Scientist: The target is an IS110 family transposase from Alphaproteobacteria, possibly just one domain of it: MGEHISFVGLDVHKATIAVCVAEAGRDGEVRFVGEIPNDPVALDRLAARLGRGGRALRFVYEAGPCGYGVYRHLRSRGHECVVVART

The starting design is a 73-residue minibinder: EDIFEELVRKALRVLREMGKFSKSTIAFAASLMAAKYFEMNGIELDEENEEKAREIYERMEKRIEELVKEEQQ

Here is the predicted structure of the unmutated complex.
């Protein structure tokens, strides 16, 4: 019942982003959601879809060559982004 | 330890679902599971914990990569 946080992992490539979700809690589901286009409109639509019902999203960013723009965009929209690996 | 290895095994399941075992996909899975590791242990992913987060991520990435290599043999 305290499962209101979804960790959203984004595997960012030039044209597409692969999306996985890990629900909070020890028994939280971890699933491959699918792929979306790598563009800001698709990101906003994904965030709206995953955040339905007031669900809090935490986008997990790994510092990679294609990911910086995605991270910046999500932050500009007010989404919580957590950086796991910074160098 | 048991939480760490549980998450590594979940990462492997996700990689199988995606059908990809590339370096970038392993790094992606490791980052997601490291974030979950912190959540399950009640540790905030903030600037104070950046070093710890990097350590966990690197351990997970290495562990996942080892298991992927074993699976491909």
């Amino acid at each position: 019942m305290g499962e209101h946080i979804s960790f959203v992992g984004l595997d960012v490539h030039k044209a597409t982003i692969a999306v996985c979700v890990a629900e909070a809690g020890r028994d939280g589901e971890v699933r491959f959601v699918g792929e979306i286009p790598n563009d800001p409109v698709a990101l906003d639509r994904l965030a709206a879809r995953l955040g339905r019902g007031g669900r809090a999203l935490r986008f997990v960013y790994e510092a990679g060559p294609c990911g910086y723009g995605v991270y910046r965009h999500l932050r500009s929209r007010g989404h919580e982004c957590v950086v796991v690996a910074r160098t | 330890e048991d939480i760490f290895e549980e998450l590594v095994r979940k990462a492997l399941r996700v990689l199988r679902e995606m059908g990809k075992f590339s370096k970038s996909t392993i790094a992606f899975a490791a980052s997601l599971m490291a974030a979950k590791y912190f959540e399950m242990n009640g540790i905030e992913l903030d600037e104070e914990n950046e070093e710890k987060a990097r350590e966990i991520y690197e351990r997970m990435e290495k562990r996942i990569e080892e298991l992927v290599k074993e699976e491909q043999q």

Where does it sit?

Colleague: Its three helices lie against target strands carrying F7, C20, V30, F32, V60 and V84, flanked by loops bearing R26 and R86. All structures and binding effects here are computed estimates that only experiments could confirm.

Scientist: Should I expect M18G to leave binding intact, or change it?

Colleague: Change it, for the worse, the prediction says. The binder's M18, in helix 1, rests on target F32, while glycine makes no steady contact. Binder E17 also loses its hydrogen bond to that residue's backbone. The lost nonpolar cover probably matters, so the starting design stays as the parent, our best so far.

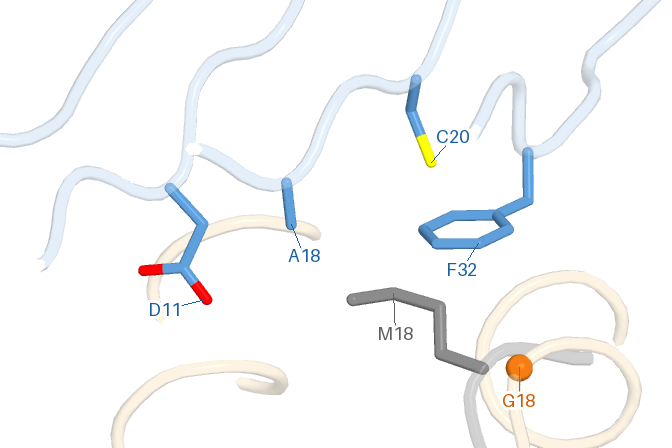
M18G near target C20 and F32, with the old side chain gray, the new one orange and target residues blue. Each close-up shows one of several predicted models, with close polar atoms joined by dashes; the text goes by what most predictions agree on, which may be fewer bonds.

Scientist: Is K36V affinity-enhancing, affinity-reducing or neutral?

Colleague: Strongly affinity-enhancing, as modelled. The lysine in helix 2 hydrogen-bonds to the target backbone at E23 and G25 and touches V30. Valine instead packs against target F7, and binder E39 gains a salt bridge to target R58. A compact nonpolar group seems to suit this spot better than a long, charged one. This variant becomes the parent.

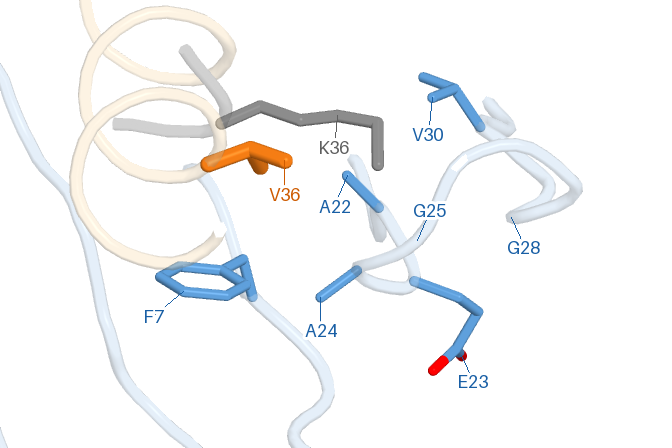
K36V with target F7, E23, G25 and V30.

Scientist: How does E39V compare with the parent in affinity?

Colleague: It is predicted to fall short. Valine keeps this helix 2 position against target F7 but cannot pair with R58. Binder E6 also loses its salt bridge to target R26 and lies near the like-charged D27. The lost charge pairs are a likely cause.

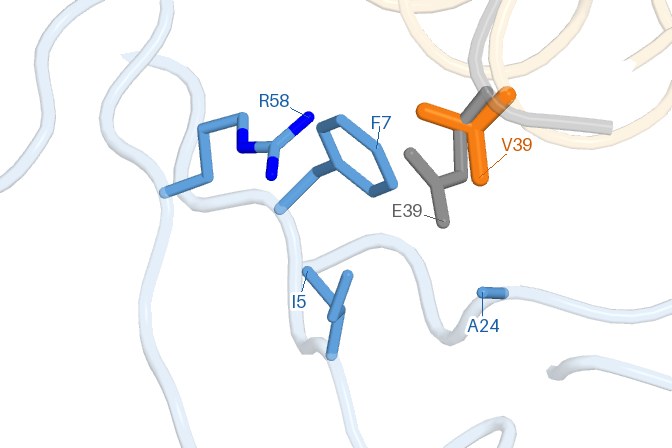
E39V with target F7 and R58.

Scientist: Describe how L32V/E39M/Y57E binds compared with the parent.

Colleague: Far more weakly, by the prediction. In helix 2, L32 reaches target F7, G9, A22 and V60, whereas the shorter valine meets only C20. Methionine at 39 lies against target I5, F7 and A24 but gives up the R58 salt bridge. In helix 3, glutamate at 57 keeps target V84 and loses A85. Any of these could contribute.

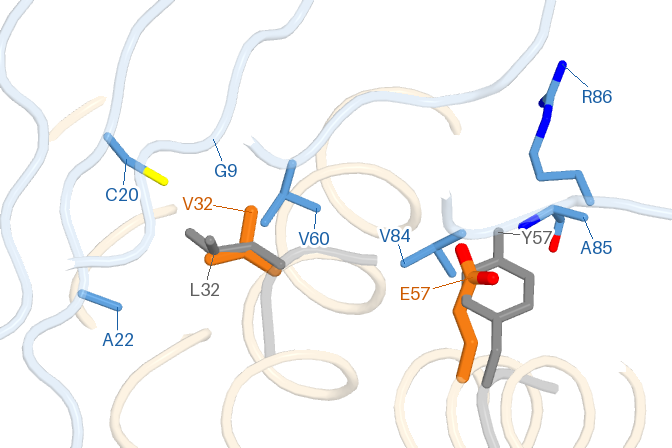
L32V and Y57E with target C20, A22, V60, V84 and A85.

Scientist: Would the binder do better or worse after S31R/A34V/M40I?

Colleague: Better, the model suggests. All are in helix 2. Serine at 31 only rests on target V84, while arginine also hydrogen-bonds to its backbone and forms a salt bridge with E62. Valine at 34 packs on target V84, which alanine only grazes, and isoleucine at 40 extends methionine's contact with target G25 to R26. Binder E50 also pairs with target R86. The credit can't be divided, and all three edits enter the parent.

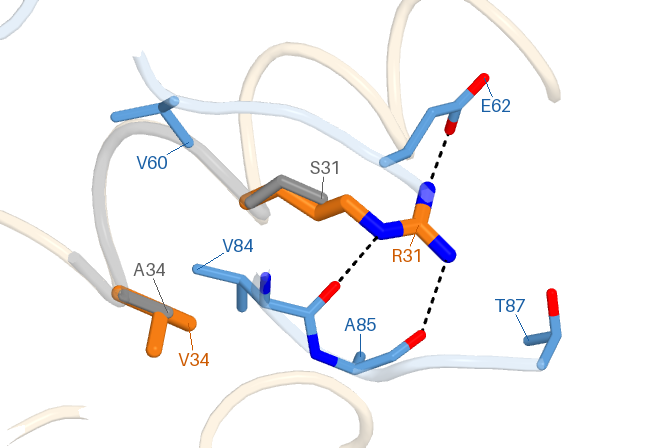
S31R and A34V with target E62 and V84.

Scientist: Would I3L/M18K/E39D tighten or loosen the grip?

Colleague: Loosen it, according to the prediction. Leucine at 3, in helix 1, touches target R26 as isoleucine does. M18 now lies on target C20 and F32, and lysine trades the C20 contact for a salt bridge to E35. Aspartate at 39 keeps target F7 but loses R58, perhaps because it is too short despite having the same charge.

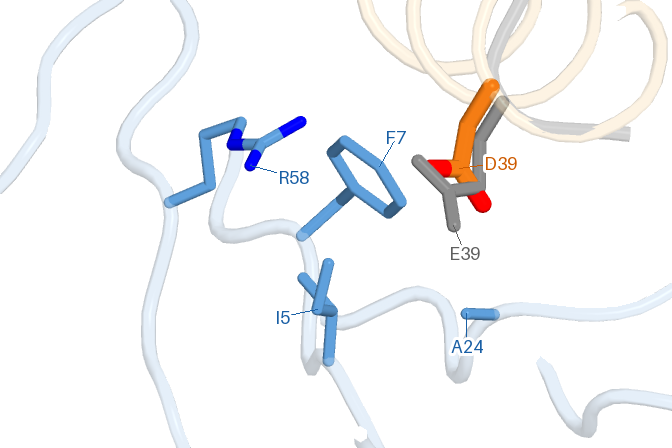
E39D with target F7 and R58.

Scientist: Does R31Y/L45M/E47L leave binding intact?

Colleague: No, it is expected to weaken it. Tyrosine at 31 spreads over target V60, Y61, E62 and V84 and hydrogen-bonds to the L10 backbone, but the E62 salt bridge goes. In the binder's loop, methionine at 45 keeps target V82 and loses V84, while neither residue at 47 makes steady contact. The blame can't be placed on one edit.

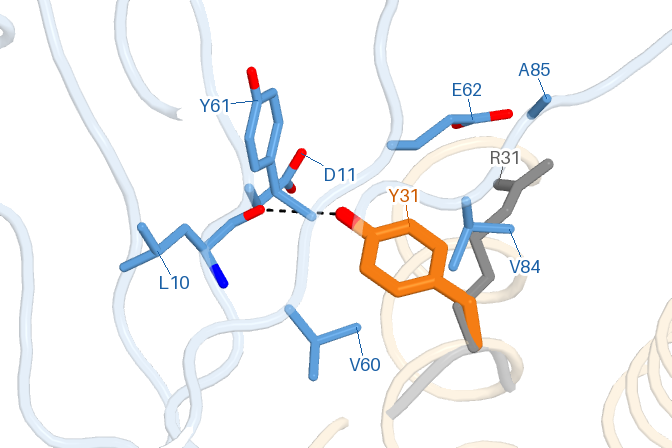
R31Y with target L10, V60, Y61, E62 and V84.

Scientist: How would you classify V14A/F28L/R31L?

Colleague: Neutral in predicted affinity. Alanine at 14, in helix 1, keeps target V30 and F32 but loses C20 and target R31. Leucine at 28, in helix 2, holds phenylalanine's contacts with target G9, L10, D11 and C20, adding A18 and F32. Leucine at 31 lies on target V60, Y61, E62 and V84 without a salt bridge, so that bridge seems dispensable in this combination. Gains and losses may cancel, and the parent stays.

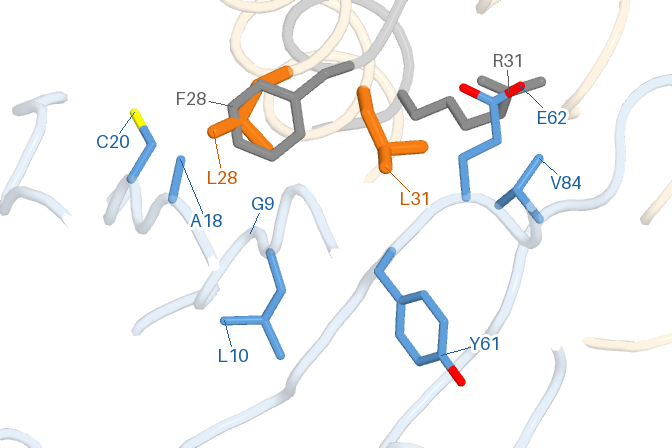
F28L and R31L with target G9, L10, C20, E62 and V84.

Scientist: How does E6R/E17F/R54Y measure up to the parent?

Colleague: It matches closely in the model. Arginine at 6, in helix 1, swaps a salt bridge with target R26 for one with D27, though it sits near R26's like charge. Phenylalanine at 17 replaces a backbone hydrogen bond with packing on target V30, R31 and F32, while binder V14 loses contacts there. Tyrosine at 54, in helix 3, exchanges a bond to the target's R86 backbone for contact with A85. These look like even trades overall.

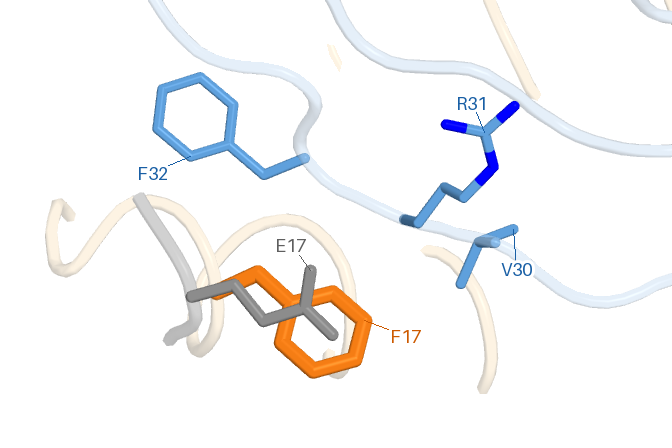
E17F with target V30, R31 and F32.

Scientist: Describe the binding of E17W/R31Y/V36M.

Colleague: It is computed to be much weaker than the parent's. Tryptophan at 17 covers target V30, R31 and F32, losing the backbone bond and apparently displacing binder V14. Tyrosine at 31 touches target E62 and V84 without arginine's polar bonds. Methionine at 36 adds target A22 to F7. The extra bulk may fit poorly, but no edit is isolated.

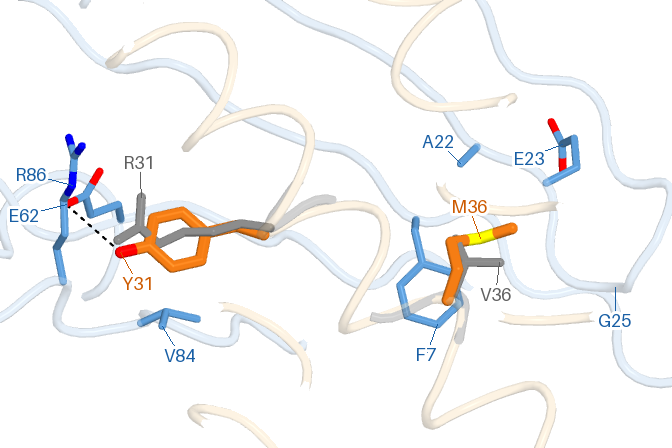
R31Y and V36M with target F7, A22, E62 and V84.

Scientist: Better or worse after F28M?

Colleague: Neither, predicted binding is similar. Methionine lies on target G9, L10, D11 and C20, just as phenylalanine does. This patch seems to accept a sizeable nonpolar side chain without needing a ring.

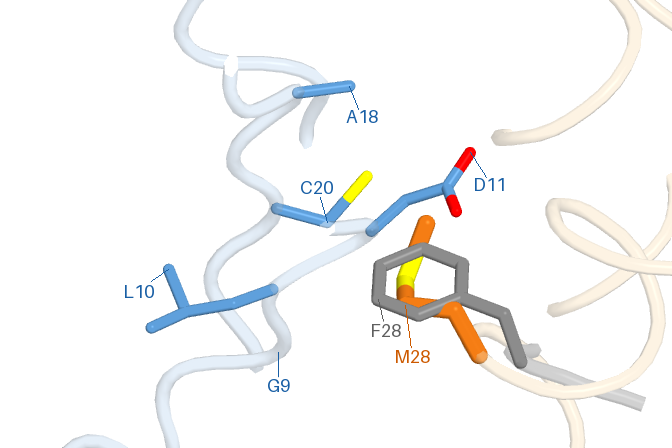
F28M with target G9, L10, D11 and C20.

Scientist: Would E44P tighten or loosen the grip?

Colleague: Neither, in the model. Position 44 is in a binder loop, and neither glutamate nor proline engages the target steadily. The loop appears to tolerate proline's rigidity.

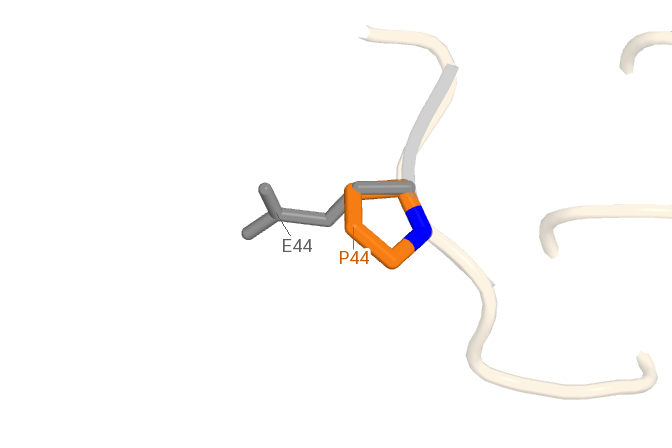
E44P, with no target residue close enough to be drawn.

Scientist: Should I expect E17Q to change binding?

Colleague: No, expect it to stay about the same. Glutamine keeps the hydrogen bond to the target's F32 backbone and adds contact with target R31. An amide can make that bond too, so the charge seems unnecessary.

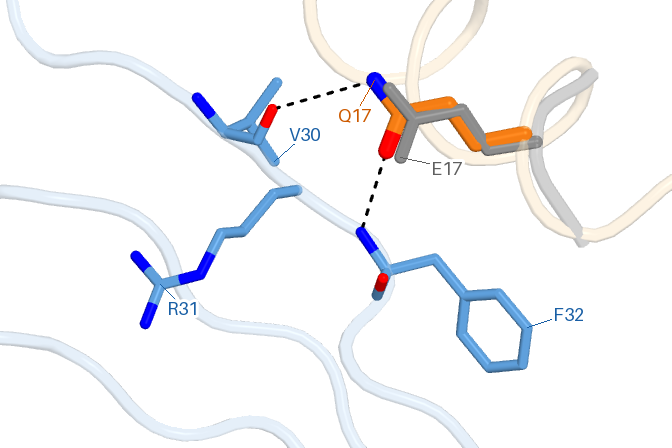
E17Q with target V30, R31 and F32.

Scientist: Is V14L affinity-enhancing, affinity-reducing or neutral?

Colleague: Neutral, as computed. Leucine keeps target C20, R31 and F32 but loses V30, while binder E17 gains packing nearby. There appears to be some latitude in size for a nonpolar residue here.

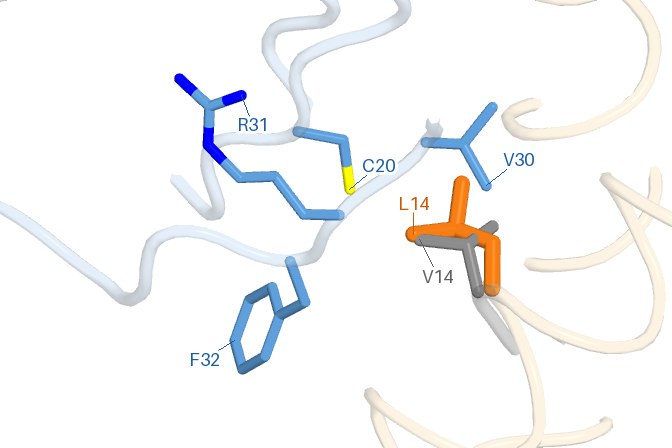
V14L with target C20, V30, R31 and F32.

Scientist: How does R31Y alone compare with the parent?

Colleague: Its predicted affinity falls far short. Tyrosine bonds to the target's L10 backbone and packs on V60, E62 and V84, but loses the E62 salt bridge and the V84 backbone bond. Binder V34 and L45 also come off target V84, and binder E50 loses target R86. Since leucine is tolerated in a combination, I suspect the rigid ring unsettles its neighbours, beyond any cost of losing the charge.

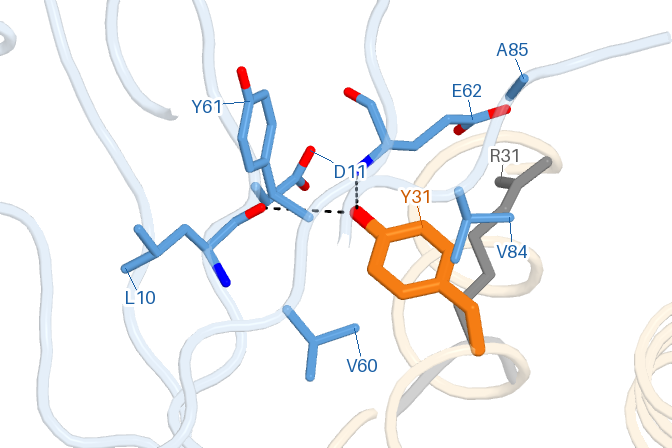
R31Y with target L10, V60, E62 and V84.

Scientist: Describe how R13N/F28Y/I40P binds.

Colleague: Far more weakly in the prediction, with no reliable placement on the target, so new contacts can't be read. In the parent, R13 in helix 1 just brushes target V30, F28 covers the G9 patch, and I40 rests on target G25 and R26. A buried hydroxyl at 28 or a helix-disrupting proline at 40 could be costly, but both are conjectures.

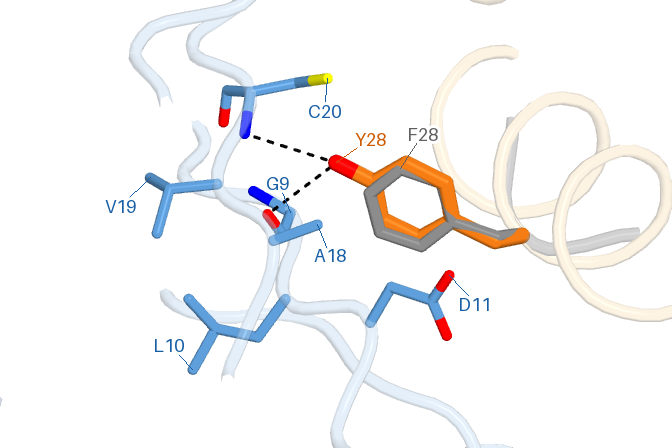
F28Y with target G9, L10, D11 and C20.

Scientist: Would binding be better or worse after R54Q?

Colleague: Neither, it is modelled as similar. Glutamine preserves arginine's hydrogen bond to the target's R86 backbone and adds contact with A85, although binder V36 slips off target F7. A positive charge seems optional at 54.

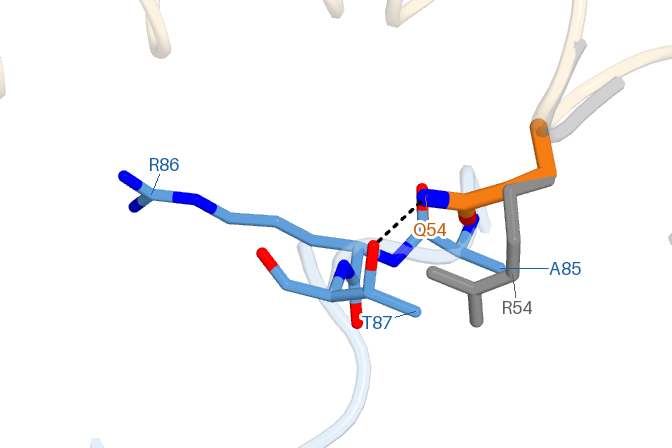
R54Q with target A85, R86 and T87.

Scientist: Does M18L tighten or loosen the grip?

Colleague: It loosens the predicted grip. Leucine keeps target F32 but loses C20, and binder V14 loses target R31 and F32. Being nonpolar seems insufficient here, and methionine's long, flexible chain may simply fit better.

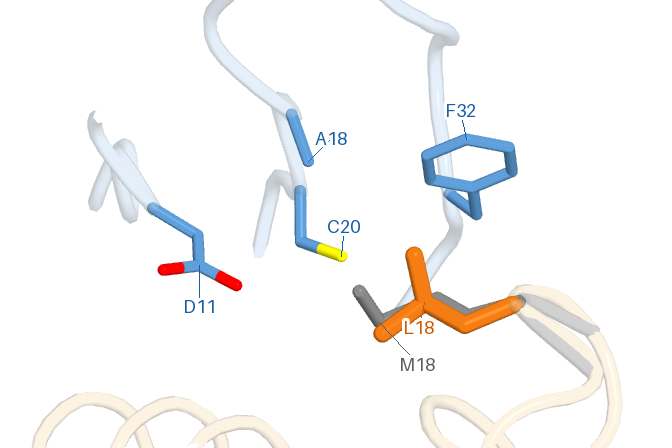
M18L with target C20 and F32.

Scientist: Should I expect K10Y/V36F/R54D to change binding?

Colleague: Yes, greatly for the worse as computed, and no trustworthy binding arrangement emerges. In the parent, K10 in helix 1 bonds to the target backbone at R26 and G28 and touches V30, V36 meets target F7, and R54 bonds to target R86. Rings at 10 and 36 might crowd the interface, but there are no dependable contacts to settle it.

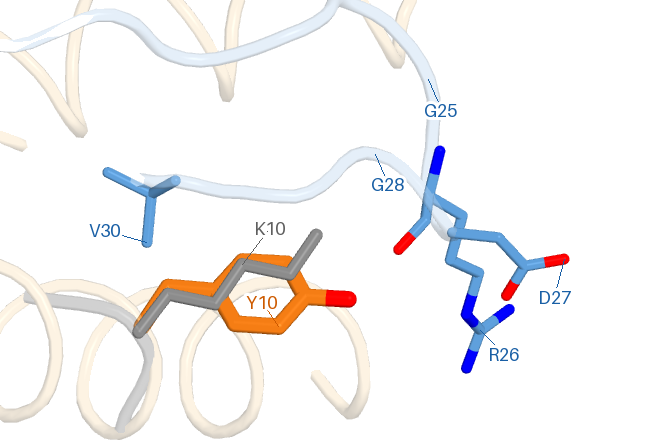
K10Y, laid onto the parent's pose, with target R26, G28 and V30.

Scientist: Which design comes out best overall?

Colleague: The one carrying S31R/A34V/K36V/M40I, with a confidently modelled interface and far better predicted binding than the start: EDIFEELVRKALRVLREMGKFSKSTIAFAARLMVAVYFEINGIELDEENEEKAREIYERMEKRIEELVKEEQQ

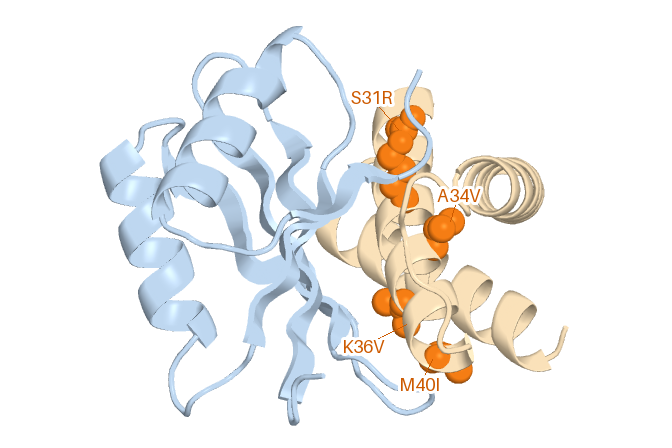
The whole final complex, with the target pale blue, the binder pale orange and side chains that differ from the start as orange spheres.

Scientist: So what does this target want from a binder?

Colleague: The predictions favor a nonpolar helix 2 face with charge pairs at its edges. That means compact valine at 36 against target F7, phenylalanine or methionine at 28 over target G9 and C20, and glutamate at 39 reaching target R58. Leucine at 32 spans target F7, A22 and V60, though it is never changed alone. Arginine at 31, valine at 34 and isoleucine at 40 help as a set, engaging target E62, V84 and the G25 loop. In helix 1, the predictions favor methionine at 18 and valine or leucine at 14, against target C20 and F32, while binder positions 17, 44 and 54 allow some variation.

They disfavor tyrosine at 31, glycine or leucine at 18, and valine at 39. Shortening 32 or 39, enlarging 36 and placing proline at 40 also look risky, though that evidence comes only from combined edits.